Student: The target is an XRE-family helix-turn-helix DNA-binding transcriptional regulator from Cyclobacteriaceae: MNSKEQFGNKLTELRKGRNLTQVQLAERSGLDRPYISGIEQGKRNVSLEVIAKLAQALEIEIKTFFEE

The starting nanobody, numbered sequentially along its chain, is: QVQLVESGGGSVQAGGSLRLSCAASGSISSFDVVGWFRQAPGKEREGVAALLPEIDFEYYANSVKGRFTVSLDNAKNTVYLQMNSLKPEDTALYYCAASRELFPFLLRAKNYAYWGQGTQVTVSA

Computed backbone of the complex, before any changes:
């Protein structure tokens, strides 16, 4: 499993843990839904700026993406 | 083309301390994550510590937590690994590694694209 797939799976896990759809995460993060879908499918690298927007939308700290 | 060079390895008695340095030929701030790895003879390379400099986030393997500290000196373009309370099982070849991509599992060596040559740490009983 490559790094993009690792991050995509982590995002899916965290999003579903908050009972959010991809559409709802897009609305809360200011990112578009196709972009979020691409991240979750392991097709995109993400910058720390994008991770910060996702963390804010999920109501978690950025470091949660990097913990087991 | 960026090169990583480790230094500061050596021999020390158990309970002692060493500080490893990782100097980059290019800007260390161009990396999103820097990690320290080690490999003892006959064992797989294992992650020891990682640093996300932009958010000052440090992550450690359970076997070194509380004893080792990773840090960055931007002015010297160098990442450090301070190793305290060393044990014989810390004996290994230590590598600095870096990536320009972010990923969740910071101690997985396969995620890192840039590697140094290693510096030997030997801890005697």

Tutor: All structures and binding effects here come from prediction, not measurement.

Student: Should I prioritize F103L+P104S+N111S when choosing which binders to make?

Tutor: No, predicted binding falls sharply. In the starting CDR3, F103 rests against target S3, P104 against Q6, F7 and K10, and N111 hydrogen-bonds to Q6. Three contacts with one helical stretch change together, and no reliable pose emerges. The starting design remains the baseline.

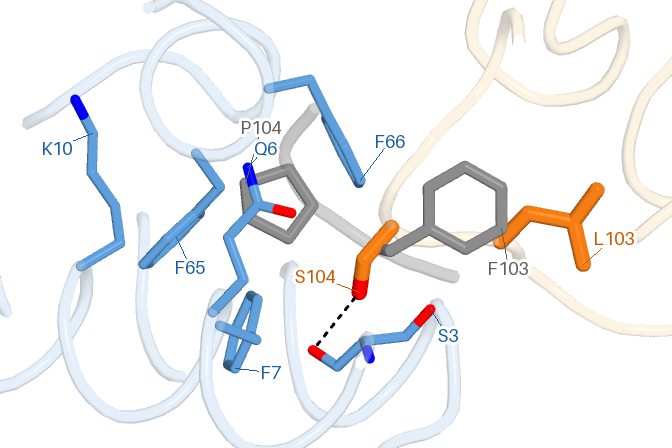
P104S and F103L near target S3, Q6, F7 and K10, with old side chains gray, new ones orange and target residues blue. In every panel, a dashed line is a polar contact in that particular model; the description keeps to bonds found in a majority of the models.

Student: Is A109P+N111S+A113Q likely to harm binding?

Tutor: Yes, likely harmful. CDR3 positions 109 and 113 make no steady contact before or after, while S111 gives up the hydrogen bond to target Q6 and only grazes S3. Binder R108 gains a salt bridge to target E68, but E101 loses its bond to target S3, and L102 its contact with target I51. The loop may be shifting.

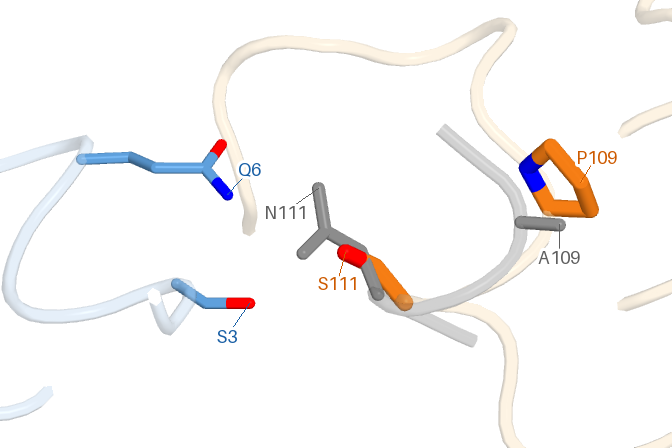
N111S and A109P with target S3 and Q6.

Student: Rate L102A+F105V+R108Y as positive, negative or null for affinity.

Tutor: Strongly negative, most likely, and the pose becomes uncertain. Binder L102 lies on a hydrophobic patch of target L48, I51 and F66, F105 meets target Q6, and R108 has no steady partner. Shrinking the first two plausibly removes needed packing.

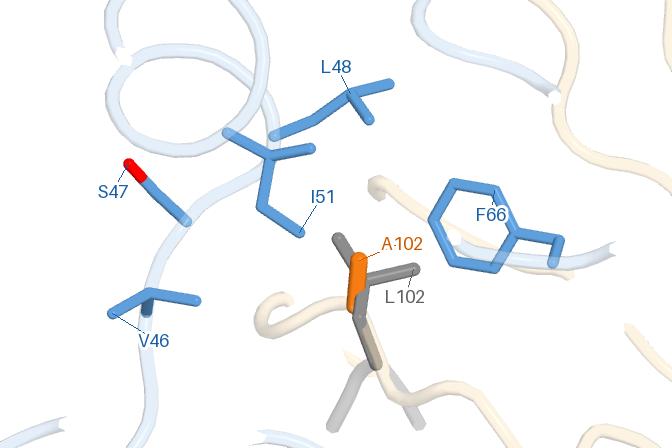
L102A beside target L48, I51 and F66.

Student: Briefly: E101D+L106E+R108M and binding?

Tutor: It greatly impairs predicted binding, leaving no dependable pose. Binder E101 reaches target S3 and N45, which a shorter aspartate may not manage. Binder L106 sits against target F66, an unfavorable setting for a charge. The separate effects, including that of R108M, are unknown.

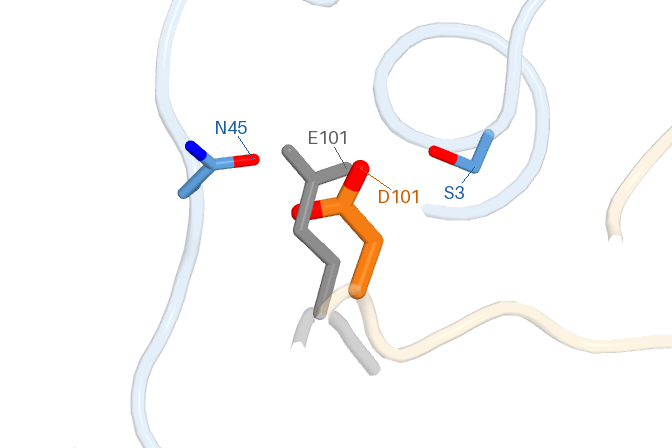
E101D near target S3 and N45.

Student: Should I prioritize R108Y alone?

Tutor: Yes, predicted binding rises, and this becomes the baseline. Where arginine has no steady contact, tyrosine brushes target M1 and Q6, which hardly explains the gain. It does suggest that the trouble with L102A+F105V+R108Y lies in the other two swaps.

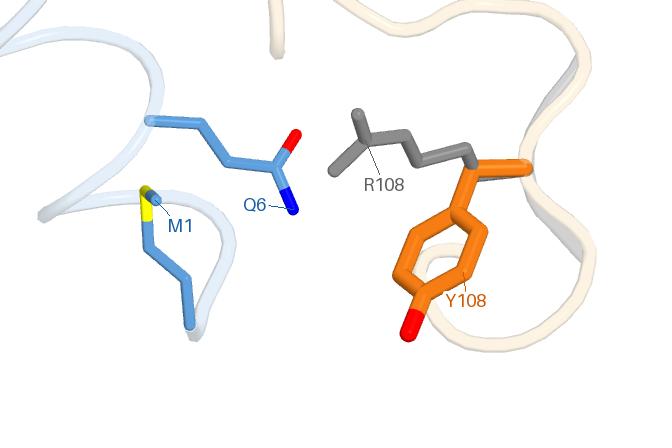
R108Y with target M1 and Q6.

Student: Is L102F+F105Y likely to be harmful?

Tutor: No, likely beneficial, and both join the baseline. The partners stay the same: target L48, I51 and F66 for position 102, and Q6 and E68 for 105. Phenylalanine may cover the hydrophobic patch more fully, and tyrosine's hydroxyl may suit polar neighbors, but I cannot divide the credit.

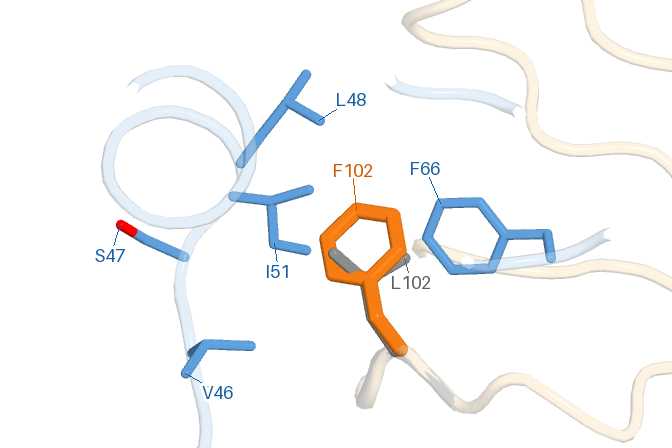
L102F against target L48, I51 and F66.

Student: How would you rate F103Y+N111Y for affinity?

Tutor: Very negative, most likely. The baseline has F103 on target S3 and N111 bonded to target Q6, whereas this design cannot be placed confidently. An added hydroxyl and a ring replacing a small amide could crowd the target's N-terminal end.

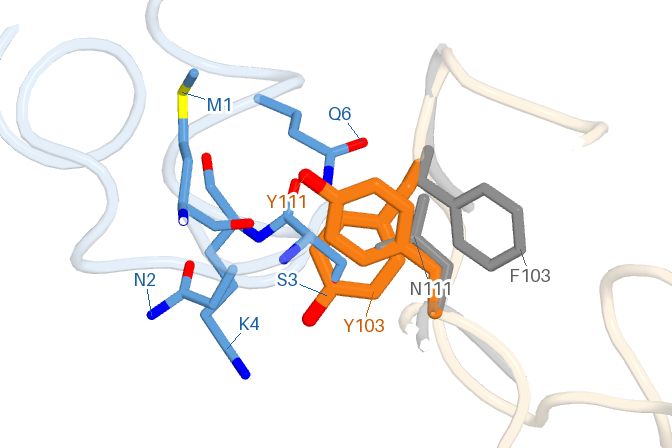
F103Y and N111Y, laid onto the earlier pose, near target S3 and Q6.

Student: In brief, what does L52I+Y59A+E101V do to binding?

Tutor: It improves predicted binding, so all three enter the baseline. In CDR2, I52 keeps leucine's contact with target F66, and A59 drops a faint one with E68. In CDR3, V101 still meets target N45 but gives up glutamate's hydrogen bond to S3 and salt bridge to K4. Those polar links appear dispensable here, perhaps because they compete with water, though the contacts don't reveal which swap helps.

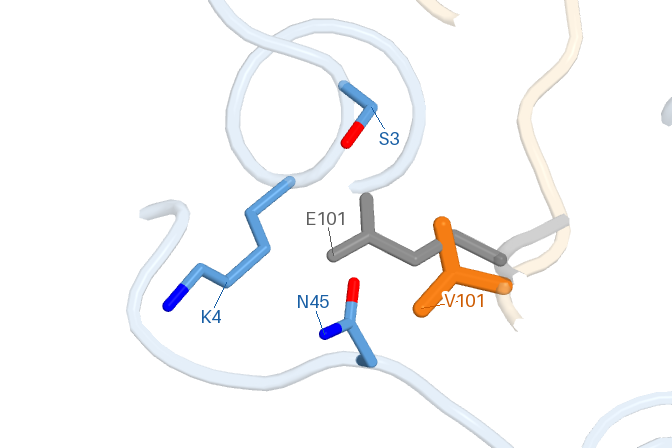
E101V with target S3, K4 and N45.

Student: Does F57Y+L106F+N111T deserve priority?

Tutor: No, expected binding drops steeply, with no trustworthy pose. In the baseline, F57 of CDR2 lies against target K63, F66 and E67, and L106 also touches F66. Enlarging both could overfill that area, while threonine may be too short for N111's bond to target Q6.

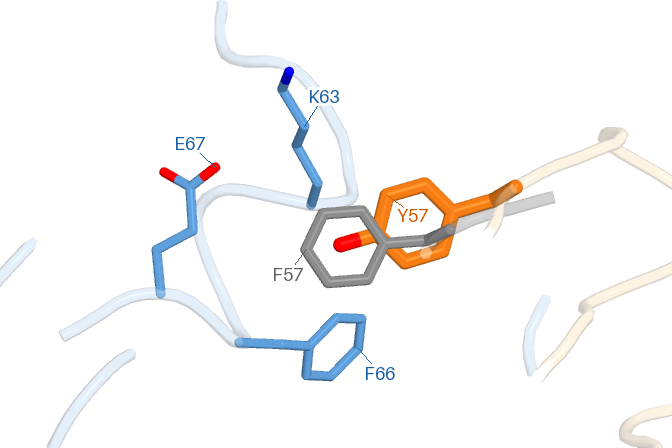
F57Y beside target K63, F66 and E67.

Student: Is I55W likely to hurt binding?

Tutor: Yes, likely severely. I55 in CDR2 nestles against target L48 and F66, and this single swap leaves the pose unresolved. Tryptophan is hydrophobic too, so its bulk or shape is the probable problem.

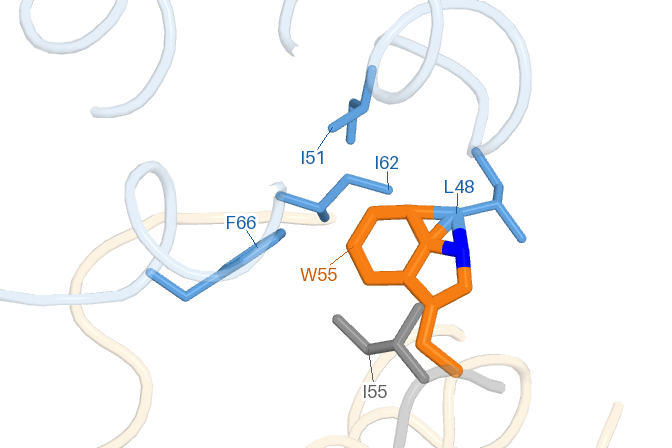
I55W near target L48 and F66.

Student: Is P104A+Y105F positive, negative or null for affinity?

Tutor: Negative, most likely. Alanine keeps proline's contact with target Q6 but loses F7 and K10. F105 still lies against Q6 and adds a backbone hydrogen bond to it. That apparently cannot offset losing proline's packing and rigidity, the tyrosine hydroxyl, or both.

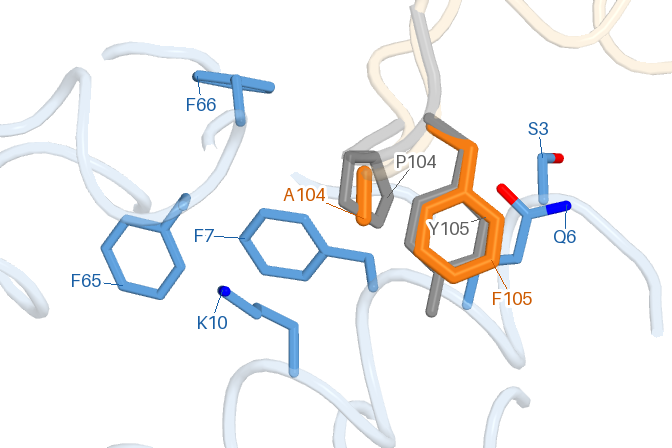
P104A and Y105F with target Q6, F7 and K10.

Student: Briefly: F103I+Y105L+L106P and binding?

Tutor: It badly impairs modelled binding, and no convincing pose remains. The original side chains meet target S3, Q6 and F66, respectively. Two aromatic rings disappear, and a second proline could distort CDR3, so there are several possible causes.

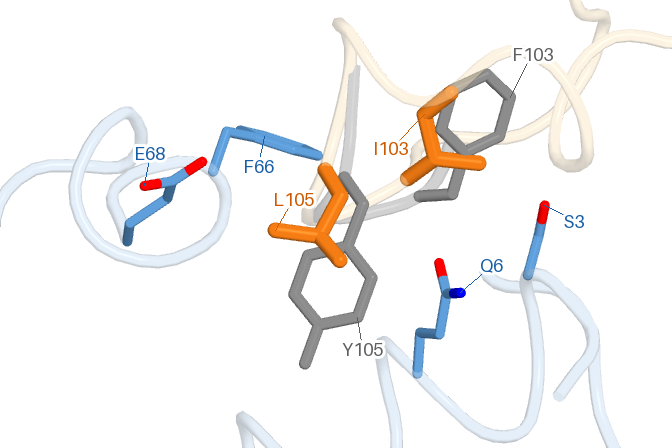
F103I and Y105L near target S3, Q6 and F66.

Student: Should I put F102L+N111E high on my list?

Tutor: No, predicted binding falls a long way. L102 still touches target L48, I51 and F66, with a smaller side chain. E111 trades the bond to target Q6 for contact with S3 and a bond to its backbone. Binder I55 also loses target L48 and F66, suggesting that the fit loosens as far away as CDR2.

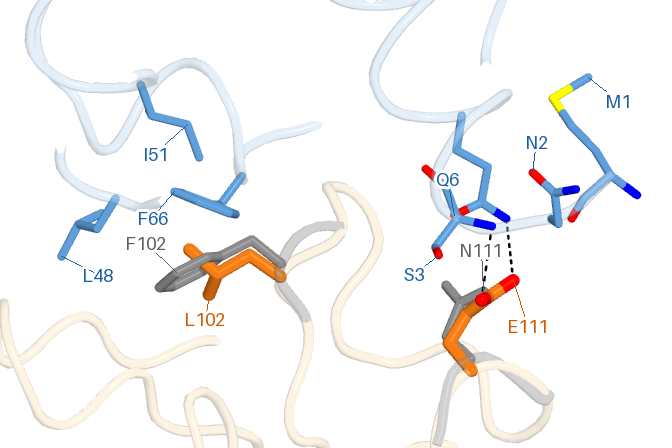
F102L and N111E with target S3, Q6, L48, I51 and F66.

Student: Would P104K+Y105F be harmful?

Tutor: Yes, likely very harmful. F105 again keeps its contact with target Q6 and adds a backbone bond. K104 retains target Q6 and K10 and bonds to E67's backbone, but loses F7 and brings positive charge close to K10. This design differs from P104A+Y105F only at 104 and fares worse, so charge repulsion is a reasonable suspect.

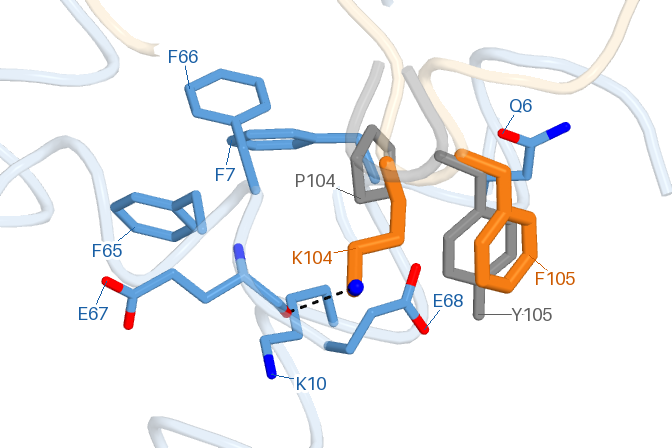
P104K and Y105F among target Q6, F7, K10 and E67.

Student: Rate F57K+Y105L for affinity.

Tutor: Strongly negative, most likely. K57 keeps target K63 and F66 but loses E67, while L105 still touches target Q6. Flexible side chains may cover these surfaces less well than flat rings, and lysine is an awkward neighbor for target K63.

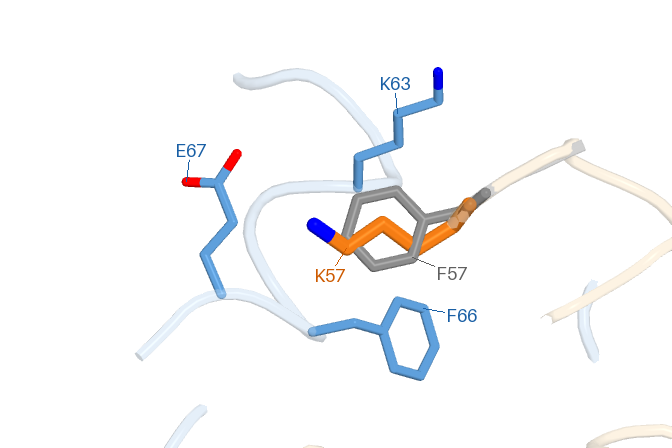
F57K beside target K63, F66 and E67.

Student: What about V101A+F102L and binding, briefly?

Tutor: It impairs predicted binding. A101 only skims target N45, which valine sits firmly against, and L102 keeps target L48, I51 and F66 with less bulk. Thinner packing at either position could explain the decline.

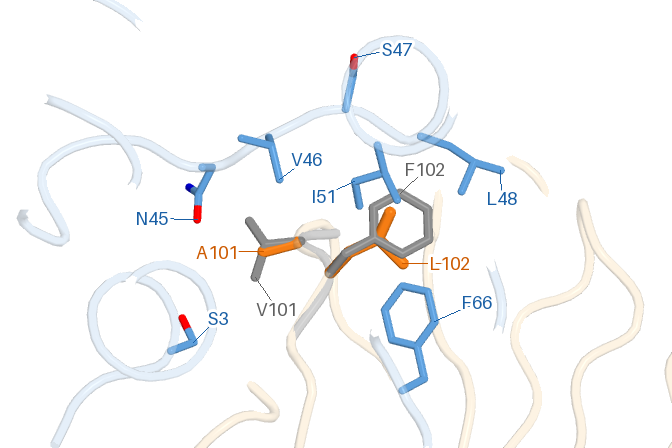
F102L and V101A with target N45, L48, I51 and F66.

Student: Should I prioritize V101P+F102G+P104I?

Tutor: No, computed binding falls heavily, and the binder has no clear placement. Glycine removes the ring covering target L48, I51 and F66. The other swaps replace the residues facing target N45 and the Q6, F7 and K10 surface. Moving a proline while adding glycine may also reshape CDR3.

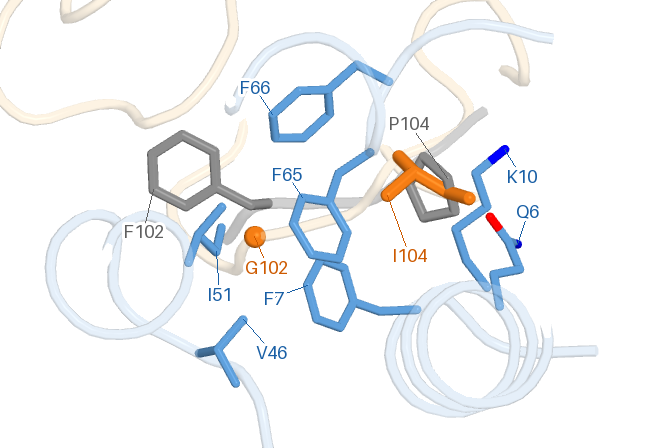
P104I and F102G, laid onto the earlier pose, near target Q6, F7, I51 and F66.

Student: Is F102S+P104S+N111E likely to damage binding?

Tutor: Yes, likely a great deal, and no pose is credible. Small polar serines replace the side chains against target L48, I51, F66 and F7, probably stripping away hydrophobic contact. The amide that bonds to target Q6 also becomes a longer, charged group.

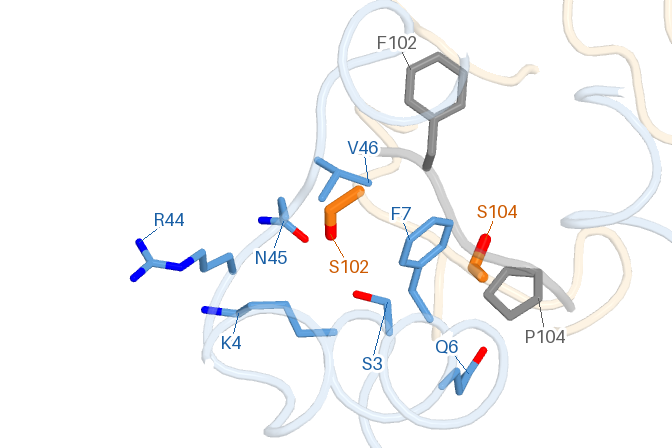
P104S and F102S, laid onto the earlier pose, near target Q6, F7, N45 and V46.

Student: How do you rate V101L+Y105R+N111Y for affinity?

Tutor: Very negative, most likely. L101 keeps target N45, and R105 keeps target Q6. Y111 replaces the hydrogen bond to Q6 with one to target M1's backbone and leans on N2, S3 and Q6. Meanwhile, binder I55 loses target F66. New contacts at the edge may come at the expense of the hydrophobic center.

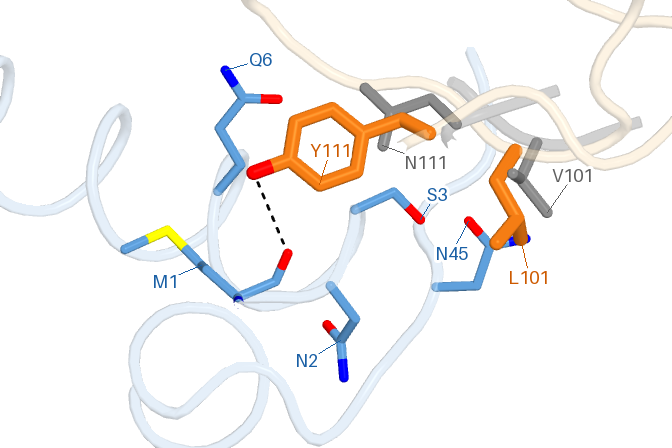
N111Y and V101L with target M1, N2, S3, Q6 and N45.

Student: Which design comes out best overall?

Tutor: The baseline carrying L52I+Y59A+E101V+L102F+F105Y+R108Y. Its predicted binding is far better than the start's, and its interface is modelled with confidence. Its sequence is: QVQLVESGGGSVQAGGSLRLSCAASGSISSFDVVGWFRQAPGKEREGVAALIPEIDFEAYANSVKGRFTVSLDNAKNTVYLQMNSLKPEDTALYYCAASRVFFPYLLYAKNYAYWGQGTQVTVSA

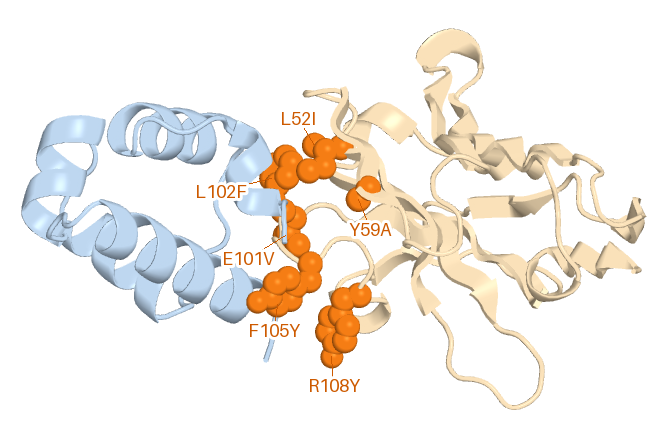
The final complex, with the target pale blue, the binder pale orange and side chains that differ from the start as orange spheres.

Student: What does this target want from a binder?

Tutor: The predictions favor well-fitted hydrophobic cover for target L48, I51 and F66. Binder F102 spans all three, supported by aliphatic I52, I55 and L106 around F66, with E54 also meeting L48. F57 adds a ring against target K63, F66 and E67, and compact V101 suffices at target N45.

On the target's N-terminal helix, they favor binder F103 against S3, P104 against Q6, F7 and K10, and Y105 and the small amide of N111 at Q6. Tyrosine is also preferred to arginine at binder 108, despite little contact.

They disfavor tryptophan at 55 and lysine at 104 near target K10. Designs that shrink 102, put charge at 57 or 106, or replace F103, P104 or N111 also fare worse, although those swaps always come in combinations, so their individual costs are uncertain.